# Reviewing an antibody against a bacterial sorting domain

The target is a Secretion system C-terminal sorting domain-containing protein from Bacteria; domains of this kind typically mark proteins for export. The binder is an antibody Fv, with one heavy and one light variable domain. Residues are numbered sequentially along each chain.

Target sequence: MSGIKVYPNPAQTQFTVTGITENSNITVTDMMGKVVYQTTSTTANQIQINATNWAKGLYIVQVKGNQSSTALKIIKK

Starting design, heavy then light: VH: EVQLVESGGGLVQPGGSLRLSCAASGFTLRKYFLHWVRQAPGKGLEWLGEILLRFGFTDYADSVKGRFTISADTSKNTAYLQMNSLRAEDTAVYYCARSDIEDEEEPFDYWGQGTLVTVSS VL: DIQMTQSPSSLSASVGDRVTITCRASQDIDDDLAWYQQKPGKAPKLLIYSADTLESGVPSRFSGSGSGTDFTLTISSLQPEDFATYYCQQVDSTHYTFGQGTKVEIK

Predicted starting complex, target first:
Amino acid sequence: MSGIKVYPNPAQTQFTVTGITENSNITVTDMMGKVVYQTTSTTANQIQINATNWAKGLYIVQVKGNQSSTALKIIKK
Amino acid sequence: EVQLVESGGGLVQPGGSLRLSCAASGFTLRKYFLHWVRQAPGKGLEWLGEILLRFGFTDYADSVKGRFTISADTSKNTAYLQMNSLRAEDTAVYYCARSDIEDEEEPFDYWGQGTLVTVSS
Amino acid sequence: DIQMTQSPSSLSASVGDRVTITCRASQDIDDDLAWYQQKPGKAPKLLIYSADTLESGVPSRFSGSGSGTDFTLTISSLQPEDFATYYCQQVDSTHYTFGQGTKVEIK
């Protein structure tokens, strides 16, 4: 839970979500509520996300597992 | 008109707990970043943490992480700062402040008047 | 975290003086800098954001400049109501940090 992190932050073209300890759904949403990335499940303890085509700004990364939910802020430059 | 009003400050013993409130009016708290900032007597401003309730997001300064918790109640349009394990160095005026989410470089455009917390035996 | 260092820590000036306050970031923050004014017993008030953009209602005698690591707040002709403490703040990273403040006092 508290071990989930994103880097680099700020991100240019890509960033990594690390510390995933259970199968999780990862959603990234812009500040308008638009989903720009979504995965239905992952077994990896980290995942790399391509942000090349994302507008500059703030995004929220939500990592939802069966037992936990974590939200992180990432800045796209 | 946008307003933020802090309340709940007072005198508390070291090791104690206190809950501050930040009542918002003139805007929907859920849609903005709400920040807590403190200022020890005669000292500068220290950012403590933020909440963006719409997305279930909170973050904290390292100095208070694990002891302070930010939450909010949409029905009351109010944010809270739960302070635990208080120390003398937590004595300060506590402000809440807002920033917009529409641009990436958001200043704190509205501040409350502050509420004083004194941690002393 | 990004360290913000203001200079000077305090200064004494007379009404009508030109006052310059500097702020240095420990790393490049582009133009993601705000300036605040705080009078005793009051909350901080936003003066300038994006390094050089005046907040609505702020007198034009206030100006900001800089980018990267070095920033300046200038008051072109100090007025009696400008005696206060001024803070810079970086908003480039997720753990927003303030400078230690600059107190502007009556000479």
């Amino acid at each position: 839970m508290s071990g989930i992190k994103v880097y680099p932050n700020p991100a240019q073209t890509q960033f990594t979500v690390t510390g995933i300890t259970e199968n999780s759904n990862i959603t990234v949403t812009d500040m308008m509520g638009k989903v720009v990335y979504q995965t239905t499940s992952t077994t990896a303890n980290q995942i790399q996300i391509n942000a090349t085509n994302w507008a500059k700004g703030l995004y929220i990364v939500q990592v939802k597992g069966n037992q936990s939910s974590t939200a992180l802020k990432i800045i796209k430059k | 008109e946008v307003q933020l009003v802090e309340s709940g400050g007072g005198l508390v013993q070291p090791g104690g707990s206190l809950r501050l409130s930040c009542a918002a009016s003139g805007f929907t708290l859920r849609k903005y970043f709400l920040h807590w900032v403190r200022q020890a007597p005669g000292k500068g401003l220290e950012w403590l943490g933020e909440i963006l309730l719409r997305f279930g997001f909170t973050d904290y300064a390292d100095s208070v992480k694990g002891r302070f918790t930010i939450s909010a109640d949409t029905s009351k349009n109010t944010a809270y700062l739960q302070m635990n394990s208080l120390r003398a160095e937590d004595t300060a005026v506590y402000y809440c402040a807002r920033s917009d989410i529409e641009d990436e470089e958001e200043p704190f455009d509205y501040w409350g008047q502050g509420t004083l917390v004194t941690v002393s035996s | 975290d990004i360290q913000m260092t203001q200079s000077p820590s305090s200064l004494s000036a007379s009404v009508g003086d030109r006052v310059t306050i500097t702020c240095r970031a420990s790393q490049d923050i582009d133009d993601d800098l705000a300036w605040y004014q705080q009078k005793p017993g009051k909350a901080p008030k936003l003066l300038i954001y994006s390094a050089d953009t005046l907040e609505s209602g702020v007198p034009s005698r206030f100006s900001g400049s800089g980018s990267g690591t070095d920033f300046t707040l200038t008051i072109s002709s100090l007025q009696p109501e400008d005696f206060a403490t001024y803070y810079c703040q970086q908003v480039d990273s997720t753990h927003y940090t303030f400078g230690q403040g600059t107190k502007v006092e009556i000479k």

The site combines a greasy strand surface (L58, I60, A71, L72, I75) with a methionine-bearing loop (M31, M32) and two lysines, K73 and K77. In the starting design, heavy F33, F55 and F57 cover much of the greasy surface, while heavy L52 and I101 rest against M31. Heavy E50 pairs with K73, and light D32 and D92 pair with K77.

Structures and binding outcomes here are all computed, not measured, so each effect is a prediction. Each variant starts from the baseline, the best design so far.

## 1. Heavy F55→Y + light D32→G

This variant is expected to be a weaker binder, so the baseline stays. Heavy F55 lies against target T29, M31 and I60, and its backbone hydrogen-bonds to Q62. Y55 keeps that bond and gains another to the backbone of D30, but loses M31. Light G32 has no side chain to pair with K77. Heavy R54 also loses its hydrogen bond to the backbone of M32, and light T94 its contact with K73. Tyrosine's added polarity may suit the methionine less well, though the two mutations cannot be separated.

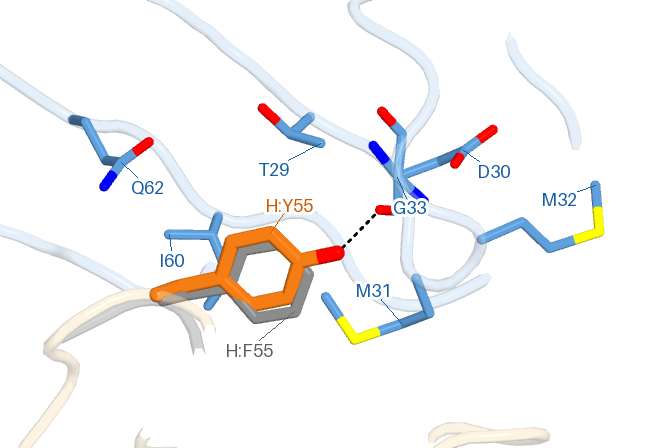
Heavy F55→Y near target T29, M31 and I60, with the old side chain gray, the new one orange and the target's residues blue. Throughout, dashed lines are the polar contacts of just the one model drawn; the description keeps to bonds found in a majority of the models.

## 2. Heavy F33→M + heavy L52→V + heavy F55→R + light D32→Q

Computed binding goes down, and the baseline is kept. Heavy M33 still meets K73 but no longer L58, while V52 holds on to M31. Heavy R55 hydrogen-bonds to T29 and to the backbone of D30 and still touches M31 and I60, yet its backbone bond to Q62 is gone. Light Q32 only grazes P10, leaving K77 without its partner. Heavy R54 swaps its bond to the M32 backbone for contact with M31. A charged arginine is probably a poorer match than phenylalanine for the greasy part of this patch, but four mutations share the result.

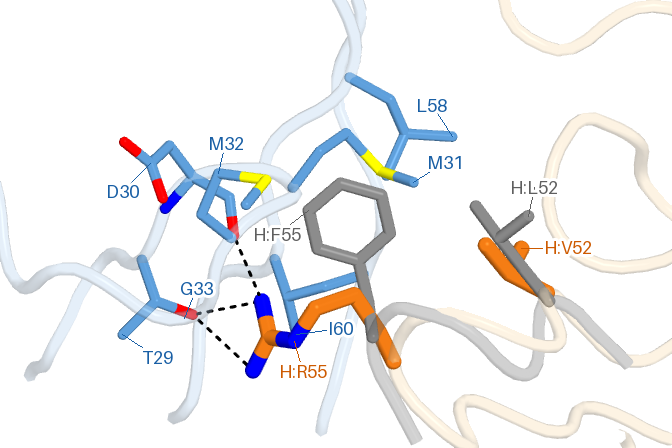
Heavy F55→R and L52→V beside target T29, D30, M31 and I60, with the old binder laid onto the new pose.

## 3. Heavy F33→Y + heavy E50→W + heavy F57→Y + heavy I101→Y

Predicted binding is much weaker, and the baseline is unchanged. The model does not settle on a trustworthy arrangement, so the new contacts cannot be read. At stake are F33 against L58 and K73, the E50 salt bridge to K73, F57 across I60, A71, L72 and K73, and I101 against M31. Tryptophan cannot replace glutamate's negative charge opposite K73, which may contribute; nothing here isolates it.

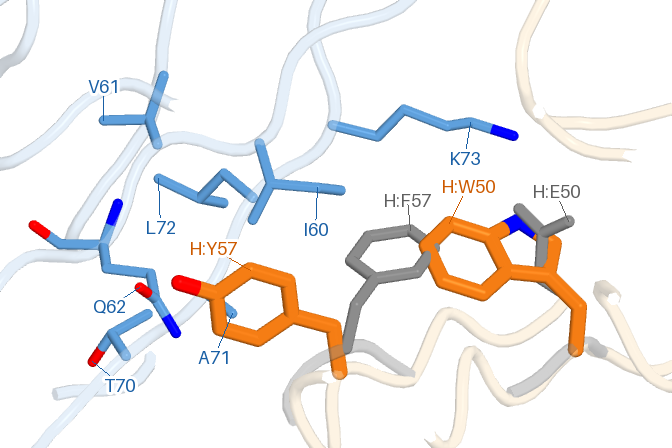
Heavy F57→Y and E50→W near target I60, A71, L72 and K73, with the variant laid onto the earlier design's pose.

## 4. Light D32→Q + light S93→T

Predicted binding is about level with the baseline, which therefore stays. Light Q32 gives up the salt bridge to K77 and finds no steady contact, while T93 grazes I75 just as S93 does. Elsewhere, heavy E106 now touches L58 and pairs with K73, and heavy R54 adds a hydrogen bond to the backbone of M31. These gains may offset the lost charge pair, which would explain the even result.

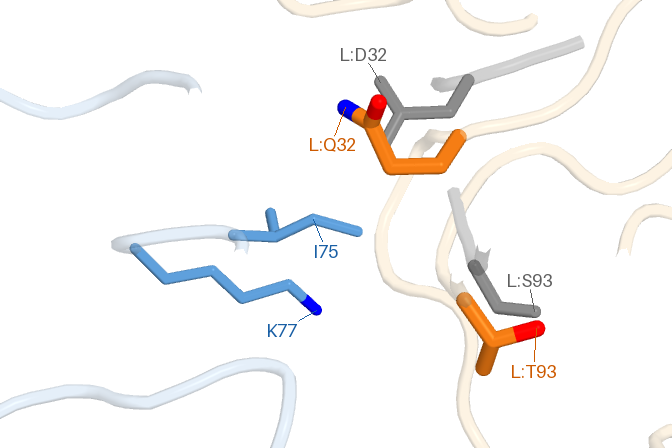
Light D32→Q and S93→T near target K77 and I75.

## 5. Heavy F33→Y + heavy F57→R

By the computed score this variant is far inferior, and the baseline holds. Again the modelled arrangement is too uncertain for its contacts to be trusted. F57 normally covers I60, A71, L72 and K73, while F33 meets L58 and K73. Arginine at 57 would bring a positive charge to a greasy surface beside a lysine, a likely mismatch, although Y33 may also contribute.

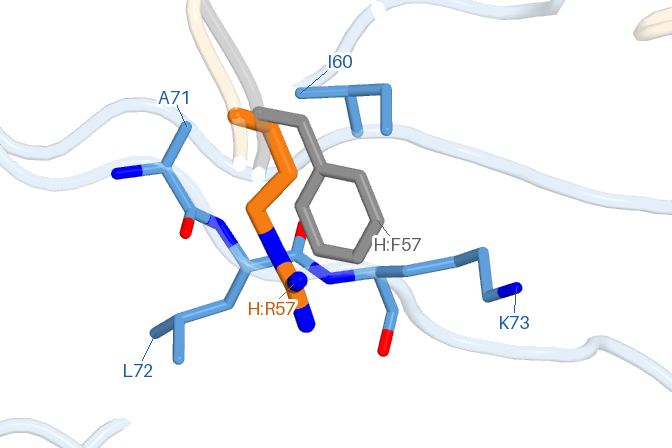
Heavy F57→R near target I60, A71, L72 and K73, with the variant laid onto the earlier design's pose.

## 6. Heavy E104→I + light T94→V

This pair is expected to enhance affinity, and both mutations are carried into a new baseline. Heavy E104 only brushes K56, G57, L58 and K76, whereas I104 settles against G57 and I75. Light V94 keeps T94's contacts with K73 and I75. Heavy E106 gains L58 and a salt bridge to K73, and R54 gains a bond to the M31 backbone. The same gains appear in the evenly ranked variant 4, so they are unlikely to be the whole story. Greasy isoleucine beside I75 is a plausible contributor, without being isolated from V94.

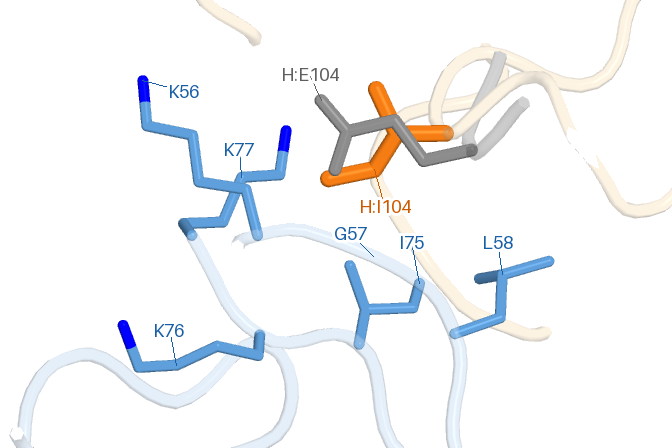
Heavy E104→I near target G57 and I75.

## 7. Heavy E50→L + heavy F57→D

Predicted binding is far weaker, so the baseline does not move. No reliable arrangement emerges, and the new contacts remain unknown. The mutations remove the negative charge that pairs with K73 and the aromatic ring covering I60, A71 and L72. Placing aspartate's charge on that greasy surface is probably unfavorable, but the share owed to each mutation is unclear.

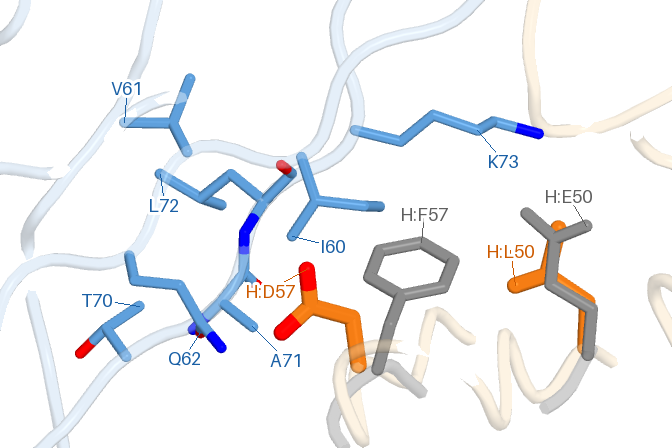
Heavy F57→D and E50→L near target I60, A71, L72 and K73, with the variant laid onto the earlier design's pose.

## 8. Heavy R54→W + light D92→L

The variant is predicted to bind less well than the baseline, which remains in place. Heavy W54 spreads over M31, M32 and G33, but cannot reproduce R54's hydrogen bonds to the backbones of M31 and M32. Light L92 exchanges a salt bridge with K77 for contact with P10. Heavy F55 also loses its backbone bond to Q62. The added greasy contact apparently does not repay the lost polar ones, taken together.

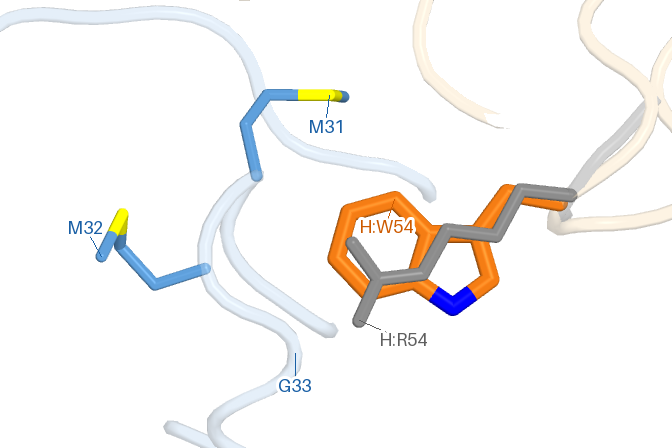
Heavy R54→W near target M31, M32 and G33.

## 9. Heavy L52→M + heavy R54→L + heavy F57→Y + heavy I104→Q

Computed binding goes down again, leaving the baseline as it is. Heavy M52 keeps M31 and adds I60, and Y57 retains all four of F57's contacts: I60, A71, L72 and K73. The visible losses lie elsewhere. L54 has no steady contact in place of R54's two backbone bonds, and Q104 merely skims L58 and I75. Polar glutamine is likely a poor substitute for isoleucine near I75, though the blame cannot be divided with certainty.

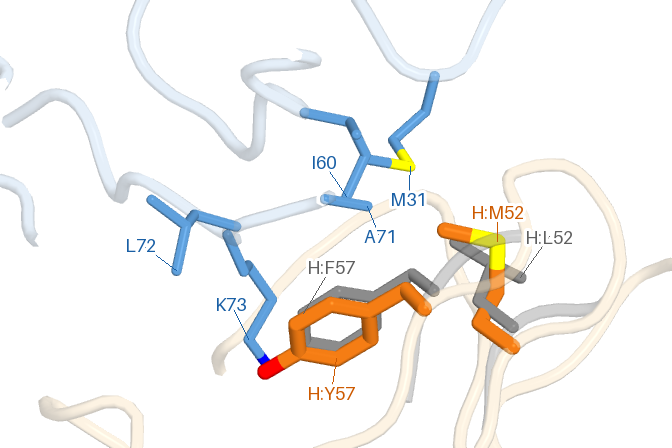
Heavy F57→Y and L52→M near target M31, I60, A71, L72 and K73.

## 10. Heavy E106→Q + light D92→Y

Here predicted binding is stronger, and both mutations join the baseline. Heavy Q106 keeps its contact with L58 but drops the salt bridge to K73. Light Y92 gives up the salt bridge to K77 and lies against P10 instead. Two charge pairs disappear, yet E50 still pairs with K73 and D32 with K77. Tyrosine's large aromatic side chain may suit the proline, but the contacts alone do not fully explain the gain.

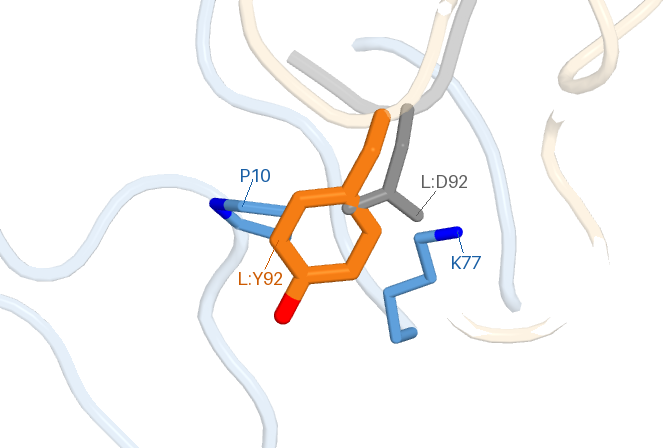
Light D92→Y near target P10 and K77.

## 11. Heavy I101→W + heavy I104→L

This variant is inferior by the computed score, and the baseline stays. Heavy W101 reaches D30, M31 and I60, where I101 meets only M31. L104 keeps G57 but loses K56 and I75. Around them, L52 moves from M31 to I60, and R54 loses its bonds to both methionine backbones. Tryptophan's bulk may disturb these neighbors, so that its own wider contact comes at a price.

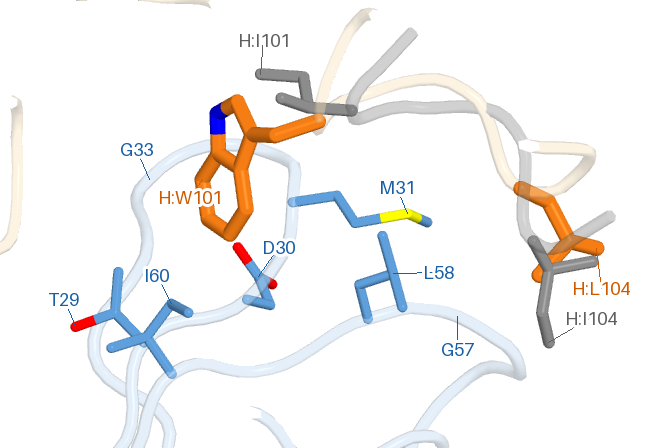
Heavy I104→L and I101→W near target D30, M31, G57 and I60.

## 12. Heavy L52→I + light Y96→L

Affinity is expected to fall, and neither mutation is kept. Heavy I52 still rests against M31, but light L96 loses the hydrogen bond that Y96 makes to K73. Heavy F55 also loses T29 and its backbone bond to Q62, while R54 gains contact with M32. Leucine's side chain cannot hydrogen-bond, a likely part of the cost; the shift at F55 is not explained by the contacts.

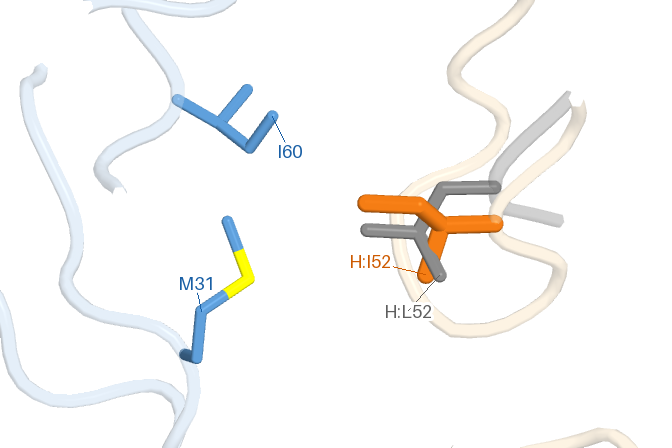
Heavy L52→I near target M31 and I60.

## 13. Heavy I101→P + heavy E102→L + light D30→E + light S93→T

The four mutations together are expected to make a stronger binder, and all enter the new baseline. Heavy P101 keeps I101's contact with M31. L102 now rests on M31 as well, where E102 only skirts M32, and F33 reaches M31 too. Light E30 forms a salt bridge with K77 that the shorter D30 does not, while T93 grazes N9, P10 and I75. More greasy cover over M31 and a new charge pair at K77 plausibly help, but no single mutation can claim the gain.

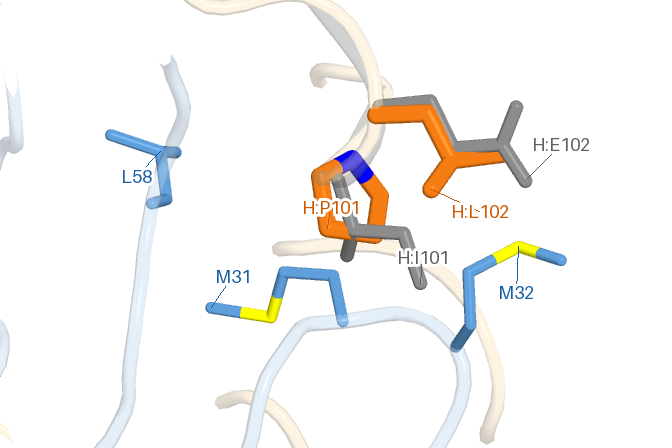
Heavy I101→P and E102→L near target M31 and M32.

## 14. Heavy E50→W + heavy R54→M

Predicted binding drops sharply, so the baseline is retained. Heavy W50 does touch K73, but without E50's salt bridge. M54 only grazes M31, and R54's bonds to the M31 and M32 backbones vanish. F55 loses its backbone bond to Q62, and F57 lets go of L72 and K73. Contact with a lysine is probably no substitute for an opposite charge, though R54→M may add to the damage.

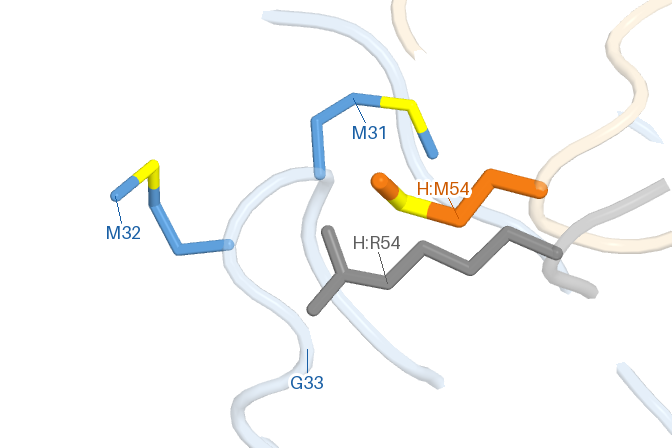
Heavy R54→M near target M31, M32 and G33.

## 15. Heavy R54→Y + light Y92→I + light V94→D + light Y96→D

The variant is expected to be a far weaker binder, and the baseline stands. Heavy Y54 merely brushes G33. Light I92 keeps P10 but loses K77, D94 skims K73 and abandons I75, and D96 has no steady contact. Heavy F33 also loses M31, and F55 loses G33. Aspartate might look attractive near K73, yet neither new acid forms a salt bridge in the model; at 94, its charge probably suits I75 poorly.

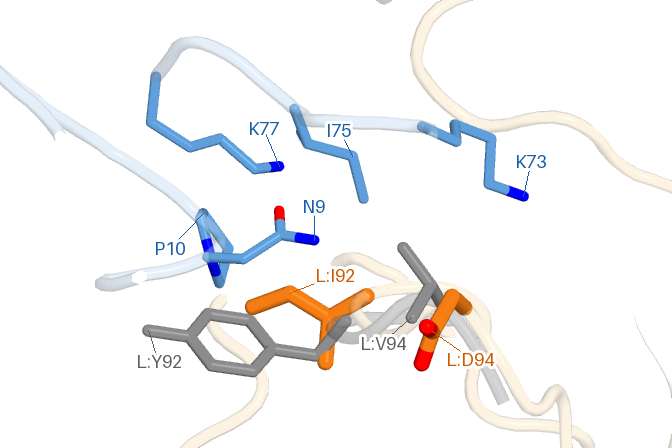
Light Y92→I and V94→D near target P10, K73, I75 and K77.

## 16. Heavy F57→D + heavy L102→Q

Computed binding goes down steeply, and the baseline is not replaced. Heavy D57 retains only I60, losing A71, L72 and K73. Q102 grazes M31 and M32 where L102 rests firmly on M31. Small, charged aspartate likely cannot cover the greasy surface as phenylalanine does, with Q102 perhaps adding to the loss.

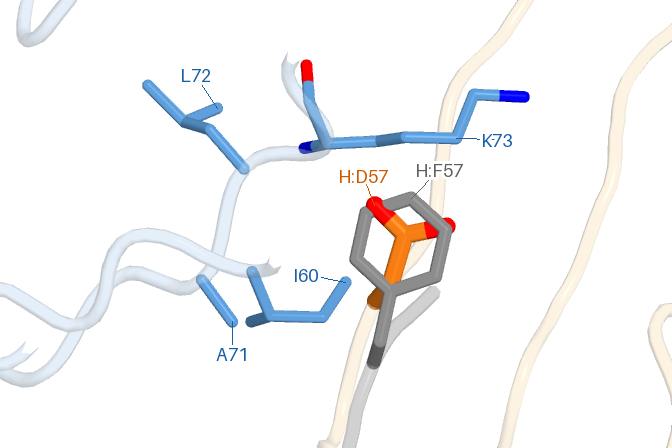
Heavy F57→D near target I60, A71, L72 and K73.

## 17. Heavy F55→I + light D32→E

Predicted binding is weaker than the baseline's, so neither mutation is adopted. Light E32 preserves the salt bridge to K77. Heavy I55 keeps M31 and I60 but loses T29, G33 and the backbone bond to Q62. Nearby, F33 loses L58, L52 loses M31, and R54 loses its bond to the M32 backbone. Isoleucine's smaller side chain may leave this patch less well covered, although the pairing prevents a firm verdict.

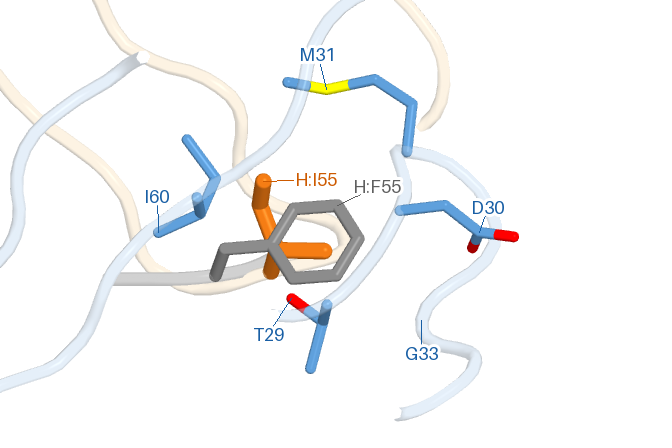
Heavy F55→I near target T29, M31, G33 and I60.

## The best design

The overall best is the baseline set by variant 13, which is predicted to bind far more strongly than the starting design. It carries heavy I101→P, E102→L, E104→I and E106→Q, with light D30→E, D92→Y, S93→T and T94→V.

Final design, heavy then light: VH: EVQLVESGGGLVQPGGSLRLSCAASGFTLRKYFLHWVRQAPGKGLEWLGEILLRFGFTDYADSVKGRFTISADTSKNTAYLQMNSLRAEDTAVYYCARSDPLDIEQPFDYWGQGTLVTVSS VL: DIQMTQSPSSLSASVGDRVTITCRASQDIEDDLAWYQQKPGKAPKLLIYSADTLESGVPSRFSGSGSGTDFTLTISSLQPEDFATYYCQQVYTVHYTFGQGTKVEIK

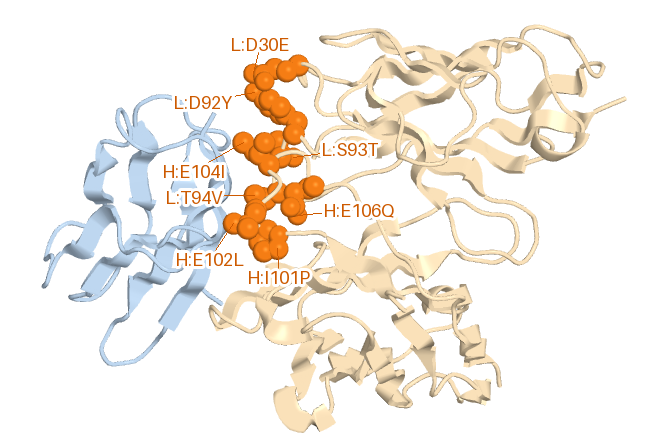
The whole final complex, with the target pale blue, the binder pale orange and the side chains that differ from the start shown as orange spheres.

## What this target wants from a binder

The predictions favor a broad aromatic base on the heavy chain. F57 covers I60, A71, L72 and K73, and both variants with aspartate there fall far behind, as does the one with arginine. Tyrosine can preserve the contacts, but never appears in a winning variant. F33 and F55 also look worth keeping, since every variant that changes them is predicted to be weaker, always alongside other mutations.

Around M31 and M32, the predictions favor greasy side chains at heavy 52, 101 and 102, with R54 bonding to the loop's backbone. All four replacements tried at 54 sit in weaker variants. Heavy 104 favors isoleucine: glutamine loses firm contact, and even leucine loses part of it.

Charge matters by place. E50 opposite K73 looks valuable, and variants that replace it are predicted to do much worse. At K77, acids at light 30 and 32 offer partners, though variant 4 suggests that losing D32 can be tolerated. Light 92 favors tyrosine near P10, light 94 a small greasy residue near I75, and light 96 a tyrosine that can bond to K73.

The main things to avoid are charge on the greasy strands, loss of the acid at heavy 50, and bulk that disturbs the loop contacts. Because every variant combines mutations, these lessons remain predictions about positions, not measured effects of single changes.